# Changing a nanobody's interface with TsaE

A surface that mixes acidic side chains with exposed rings asks two things of a binder: polar partners for the charges and close-fitting nonpolar cover for the rings. This site on TsaE, a tRNA threonylcarbamoyladenosine biosynthesis protein from Robiginitalea biformata, posed both problems. All structures and binding outcomes here were computed, not measured.

Target sequence: MKSLDYSLSQIGEAARFILDNAHSKIVCFKGDLGAGKTTLIKEICTILEIEGQVQSPTFGIANEYTLMDSGESIFHLDCYRINCSEEALDFGIEEYLNNGKYVFIEWPDIVDSLLPEMRTEIVILLLNHESRRLTLKNFNT

Starting nanobody: EVQLVESGGGLVQTGDSLRLSCAASGSTSGIRIMAWFRQAPGKQRELVARVTKSGRIAYADFAKVRFTISRDTAKQTVYLQMSSLRPEDTAVYYCAVNKGIRAYWGQGTQVTVSS

Folding the sequences together gives this model.
């Protein structure tokens, strides 16, 4: 388990910390609404040098981006609007998880039973209006 | 491969109704989500509604009251019933499906609503 305190101006350092310490490409993000999960994921995508986004008919649940150099896909899943794990199976979450590509997952609790045992979990705690603490844990490594 | 054919568009007047259809053919096993998008002139393409194979439905806010999505799984066909049409509903309406992690798109059908 590793942790980092960071301000919003240091979000690039937080994103690099995650990429340096994550042992899985399945990376889950926990934290309250407004903790900065989406902003941190976008910063990770910037460091990975995404070129563009592919639109999906999932109301923003599953988002696909392509990397500039390799053309490889990465995925951002936002499970906020999912009401039960069966809904995740309906959109085919297993296809995203079994693809061998990066998958950044917001609000993972509702789909916890579907997640692989080997995964990285990020918990973001809002310390005050300007600073956060991220805690990184690698599972089943 | 999945092929998508939309139909049912046309020119109508404010307050009218239309029903759009989209039939999927080809390798249709594994289609999980069927959806309608629209794109008005000079605007970005936006989701209208989606339905999963188990029948779970979501609507964009603008569509929630006036539009109904439905799916006939046996025919691999998705429908959009549009009622109380307004000039701002004028757009090309696209069918889309999600098979695995891939999306397939139809050619679109024009809906034009005159005052």

Numbering runs sequentially along each chain, without an antibody scheme. Initially, the binder's CDR1 and CDR2 loops met the target's acidic stretch around D90, CDR3 reached target P57, E95 and Y96, and the framework lay against target Q55, P57 and F59. Each variant was built on, and compared with, the best design so far, called the baseline.

## A to I at position 58, I to L at position 101

Once these changes were made, the binder was predicted to grip far more loosely than the baseline. Binder A58 in CDR2 had touched target F59, and I101 in CDR3 had touched target E95 and Y96. The variant could not be placed reliably, leaving no contacts to explain the loss, and it was discarded.

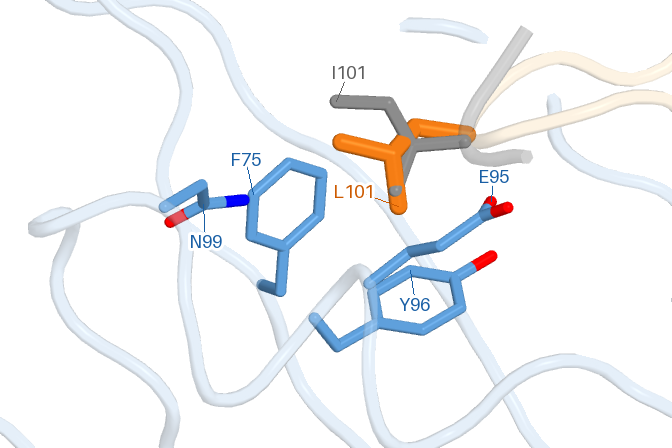
I to L at position 101, with the old side chain gray, the new one orange, and target F75, E95, Y96 and N99 blue. Each close-up shows one of several predicted models, with close polar atoms joined by dashes; a bond that most other predictions lack is treated as absent in the text.

## R to L at position 50, S to K at position 54

Predicted affinity after these CDR2 changes stood above the baseline's. Binder R50 had contacted only target F59, whereas leucine also reached T58 and F91, plausibly suiting those rings better than a charge did. Binder K54 rested against target D90 without serine's hydrogen bond. Both changes were kept.

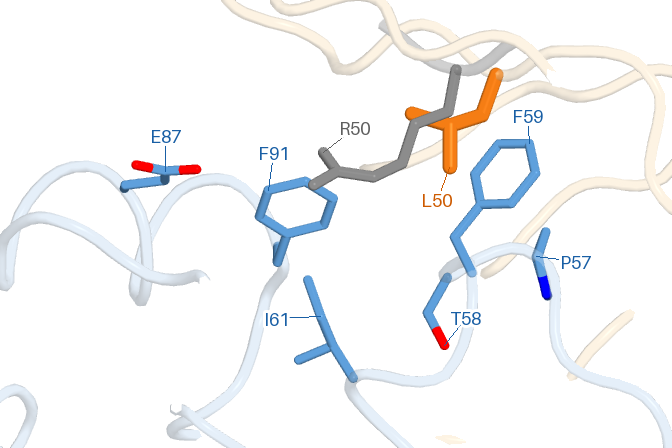
R to L at position 50, near target T58, F59 and F91.

## I to L at position 33, K to H at position 54

When it came to this pair, modelled binding got much worse. Binder L33 in CDR1 still touched target P57 and F91, and H54 added a hydrogen bond to target D90. However, framework residues R45, L47 and A60 lost contacts with target Q55, P57 and F59, respectively, suggesting that the binder had shifted. The baseline stayed.

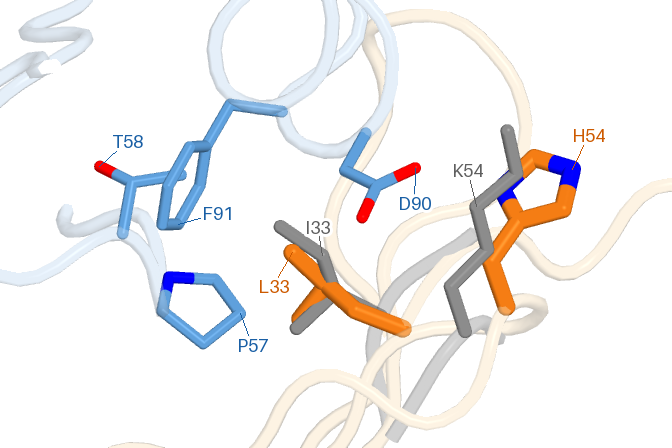
I to L at position 33 and K to H at position 54, near target P57, D90 and F91.

## A to Y at position 58, N to F at position 98

With both rings introduced, the expected grip was far looser, and neither was kept. Binder A58 had lain against target F59, and N98 in CDR3 against target P57. No dependable arrangement emerged, so crowding by the larger side chains was only a possible explanation.

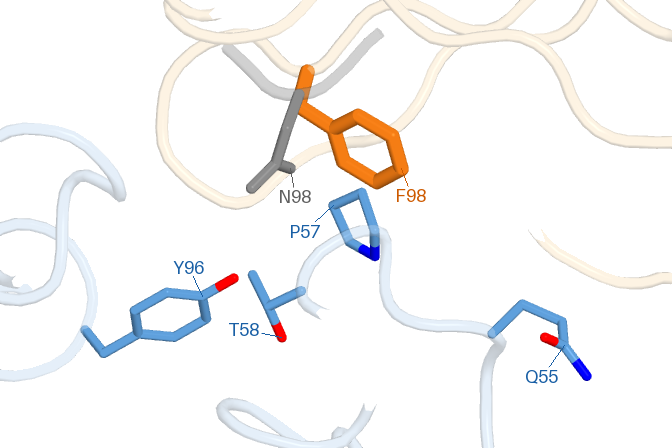
N to F at position 98, near target Q55, P57 and Y96.

## L to W at position 50, R to K at position 56

Computed affinity fell far below that of the baseline, which was retained. Binder L50 had fitted against target T58, F59 and F91, while R56 in CDR2 formed a salt bridge with target D90. Tryptophan may have been too bulky, or lysine too short, but there was no trustworthy complex to inspect.

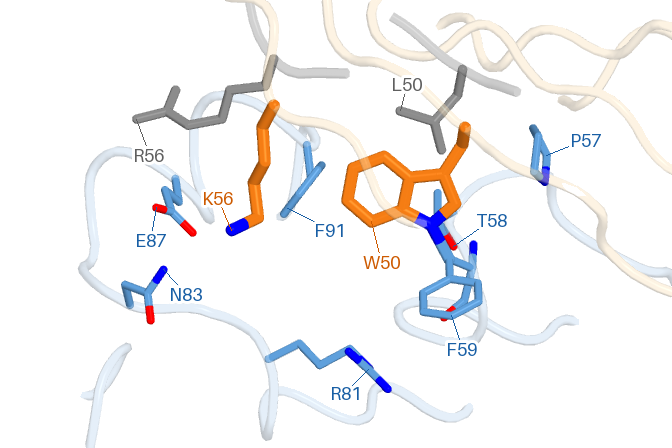
L to W at position 50 and R to K at position 56, near target F59, E87 and F91.

## I to L at position 101, A to L at position 103

With these CDR3 changes, predicted binding got better. Binder L101 preserved isoleucine's contacts with target F75, E95 and Y96. Binder A103 had only grazed target Q55, whereas leucine reached P57, probably burying more nonpolar surface. Binder R45 traded its hydrogen bond to target Q55 for packing. Both leucines were carried forward.

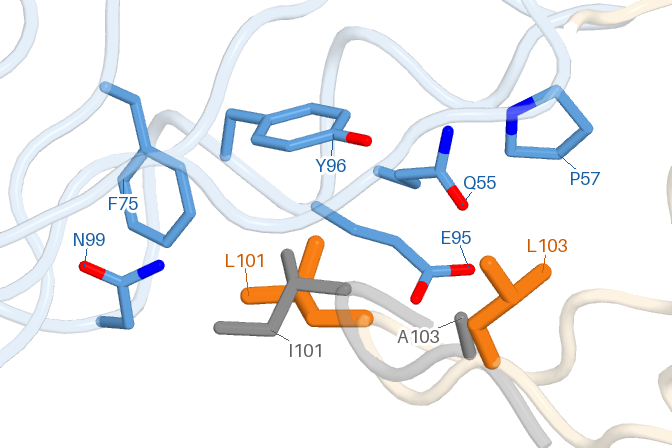
I to L at position 101 and A to L at position 103, near target P57, F75 and Y96.

## L to N at position 50, N to L at position 98

Once this exchange was made, the binder was predicted to grip more tightly. Binder N50 gave up target T58 and F91 but kept F59 and hydrogen-bonded to the P57 backbone. Binder L98 touched that proline as asparagine had, now with a nonpolar side chain. The pair may thus have satisfied both the backbone and the ring of one residue.

Meanwhile, binder R32 in CDR1 exchanged its salt bridges to target E94 and E95, and its bond to the L89 backbone, for hydrogen bonds to Y96 and the F91 backbone. This variant became the baseline.

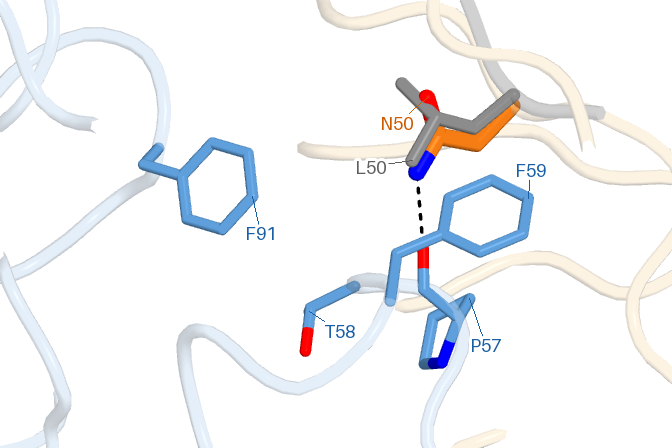
L to N at position 50, near target P57, T58 and F59.

## L to V at position 98, L to N at position 103

Modelled affinity stood below the baseline's. Binder V98 still touched target P57, but N103 left that ring and hydrogen-bonded to the target Q55 backbone. Even with new framework contacts to Q55, this apparently did not repay the reduced nonpolar cover. Both leucines stayed.

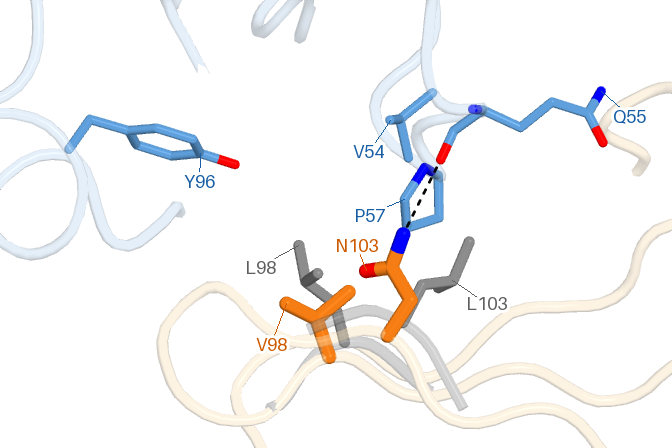
L to V at position 98 and L to N at position 103, near target Q55 and P57.

## A to G at position 58, Y to V at position 59

As for these CDR2 changes, predicted binding stayed about where it was. Glycine lost most of alanine's contact with target F59, which binder residue 59 only brushed as either tyrosine or valine. Neither original side chain seemed essential, but the baseline was kept.

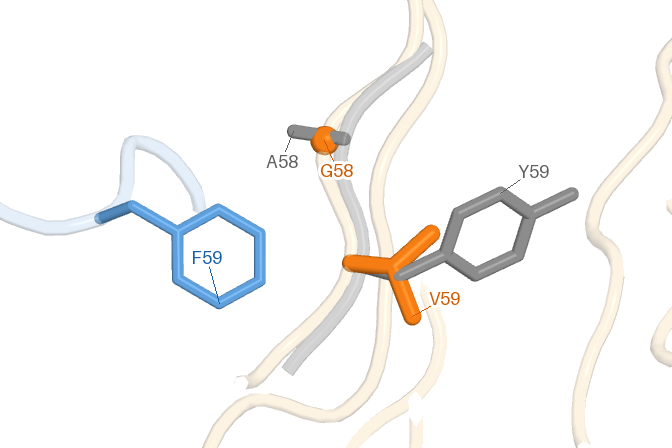
A to G at position 58 and Y to V at position 59, near target F59.

## N to G at position 50, L to Q at position 98

After these changes, the binder was expected to hold more loosely. Binder G50 lacked the amide that had bonded to the target P57 backbone, and Q98 set a polar group near the ring. Binder R32 also lost its hydrogen bonds to target F91 and Y96. Any of these could have mattered, and the variant was dropped.

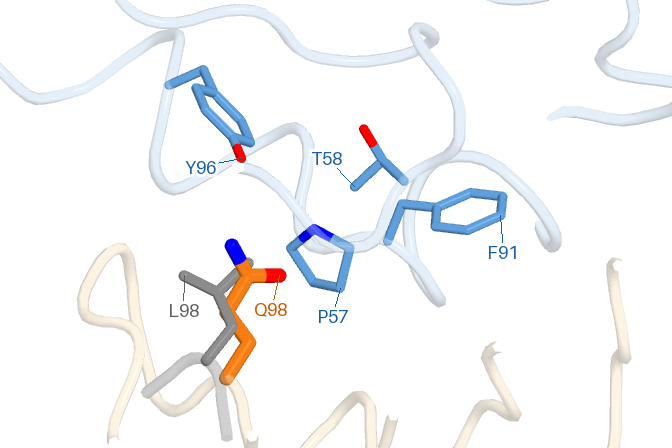
L to Q at position 98, near target P57, F91 and Y96.

## A to Y at position 58, L to R at position 101

Predicted affinity lay far below the baseline's, so neither change survived. Binder Y58 gained contact with target F91 and a hydrogen bond to E87. Binder R101 lost target N99 while remaining against F75, E95 and Y96. A charge beside those rings, or bulk at position 58, may have outweighed the added contacts.

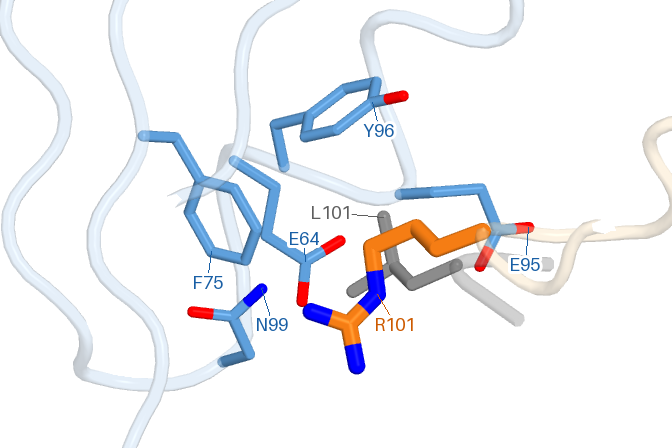
L to R at position 101, near target F75, E95 and Y96.

## R to Y at position 32, T to N at position 52

For this pair, computed binding was essentially unchanged, and the baseline stood. Binder Y32 lost arginine's hydrogen bonds but made one to target E95. Binder N52 lost threonine's bond to target D90, while K54 took over the D90 salt bridge and R56 paired with target E87. These neighbouring basic residues may have compensated.

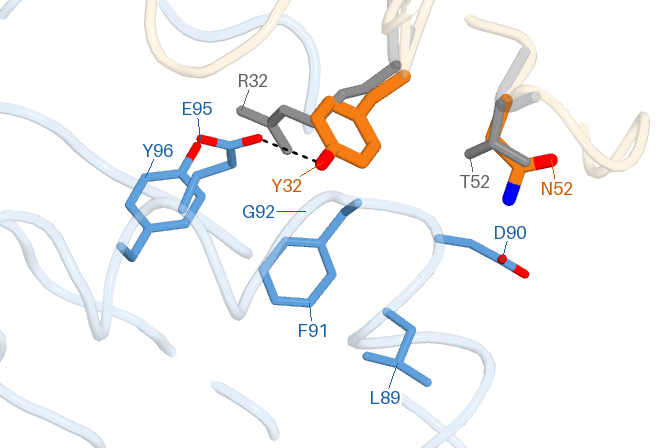
R to Y at position 32 and T to N at position 52, near target D90, F91 and E95.

## R to I at position 32, N to L at position 50

Once both were in place, the modelled grip loosened. Binder I32 touched only target G92, and L50 regained target T58 and F91 at the expense of the P57 hydrogen bond. Binder T52 and K54 also lost their bonds to target D90. Extra packing apparently could not replace these polar links, and the variant was set aside.

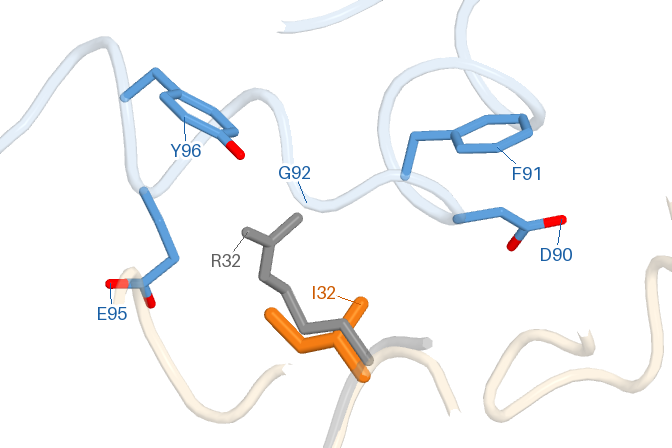
R to I at position 32, near target F91, G92 and Y96.

## K to N at position 54, G to S at position 100

Expected affinity stood about level with the baseline's. Binder N54 hydrogen-bonded to target D90, as lysine's backbone had, suggesting that a charge was optional there. Binder S100 in CDR3, like glycine, scarcely reached target E95, and R32 returned to its earlier salt bridges. Neither change was adopted.

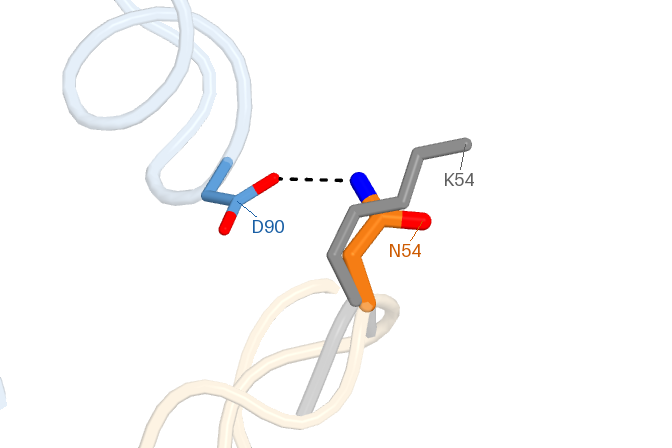
K to N at position 54, near target D90.

## Y to Q at position 59, L to K at position 101

When it came to these changes, predicted binding got far worse, and both were rejected. Binder residue 59 remained marginal to the interface. Binder K101 kept target F75, E95 and Y96 but lost N99, just as arginine had. This suggested that the aromatic patch tolerated charge poorly despite its nearby acid.

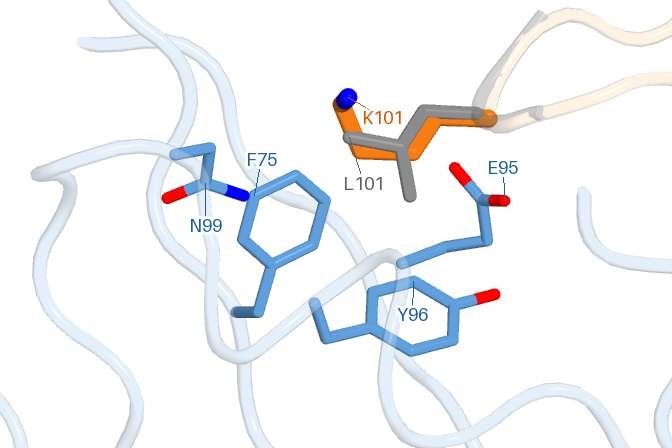
L to K at position 101, near target F75, Y96 and N99.

## L to E at position 98, L to D at position 103

With two acids introduced, the computed grip was far weaker, and no reliable complex emerged. Both binder leucines had covered target P57. Carboxylates would probably be costly to bury there and might be repelled by this acidic site. The baseline stayed.

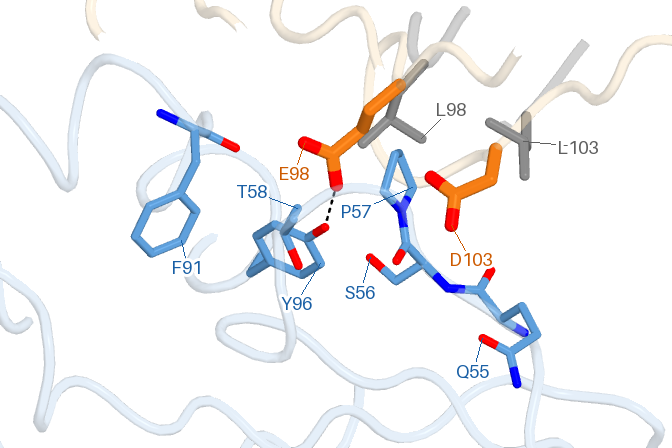
L to E at position 98 and L to D at position 103, near target Q55 and P57.

## T to Y at position 52, L to M at position 101

Predicted affinity came out below the baseline's. Binder Y52 lay against target D90 and F91 without threonine's hydrogen bond. Binder M101 lost target N99, and R32 lost target Y96. The cost could not be assigned to either change, and neither was kept.

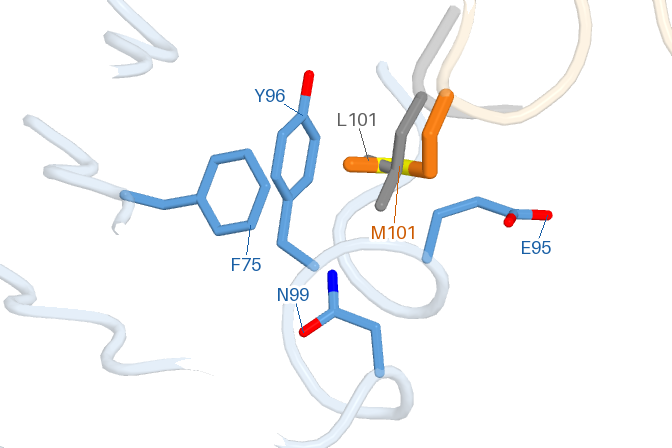
L to M at position 101, near target F75, Y96 and N99.

## T to R at position 52, G to L at position 100

Here modelled binding got worse. Binder R52 gained a salt bridge to target E87 but lost the hydrogen bond to D90. Binder L100 hardly met target E95, while R32 left target Y96 for E94 and E95. The added salt bridges perhaps gained little in competition with water, and the variant was discarded.

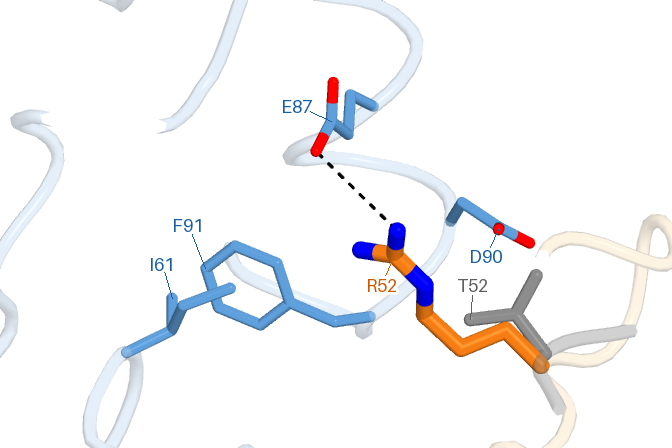
T to R at position 52, near target E87, D90 and F91.

## The resulting design and what TsaE asked of it

The best design carried R to N at position 50, S to K at position 54, N to L at position 98, I to L at position 101 and A to L at position 103. It was predicted to bind far better than the start, with a confidently modelled interface.

Final sequence: EVQLVESGGGLVQTGDSLRLSCAASGSTSGIRIMAWFRQAPGKQRELVANVTKKGRIAYADFAKVRFTISRDTAKQTVYLQMSSLRPEDTAVYYCAVLKGLRLYWGQGTQVTVSS

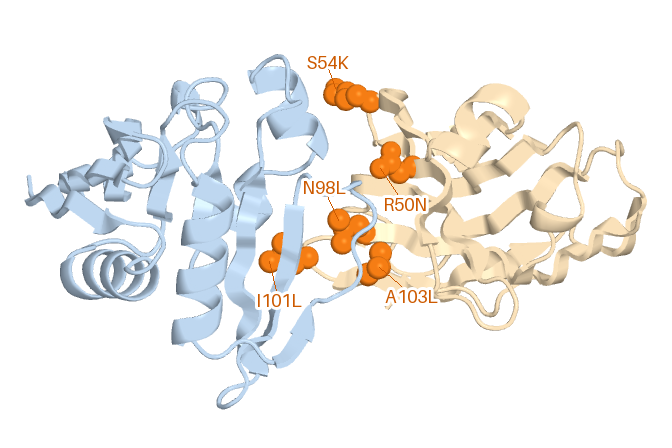
The final complex, with the target pale blue, the binder pale orange and side chains that differ from the start as orange spheres.

Because changes came in pairs, preferences at single positions remained inferences. The predictions favored leucines at binder positions 98 and 103 over target P57, and another at 101 against target F75 and Y96. Around them, they favored hydrogen bonds from binder N50 to the target P57 backbone, from R32 to target F91 and Y96, and from T52 to target D90, which also paired with binder R56. Binder I33 and the framework contacts along target Q55 to F59 were best preserved.

The predictions disfavored variants with charges at binder positions 98, 101 or 103, large rings at 50, 52 or 98, or a bulky residue at 58. Despite its acidity, the site appeared to want moderately sized nonpolar side chains and well-placed hydrogen bonds more than additional positive charge.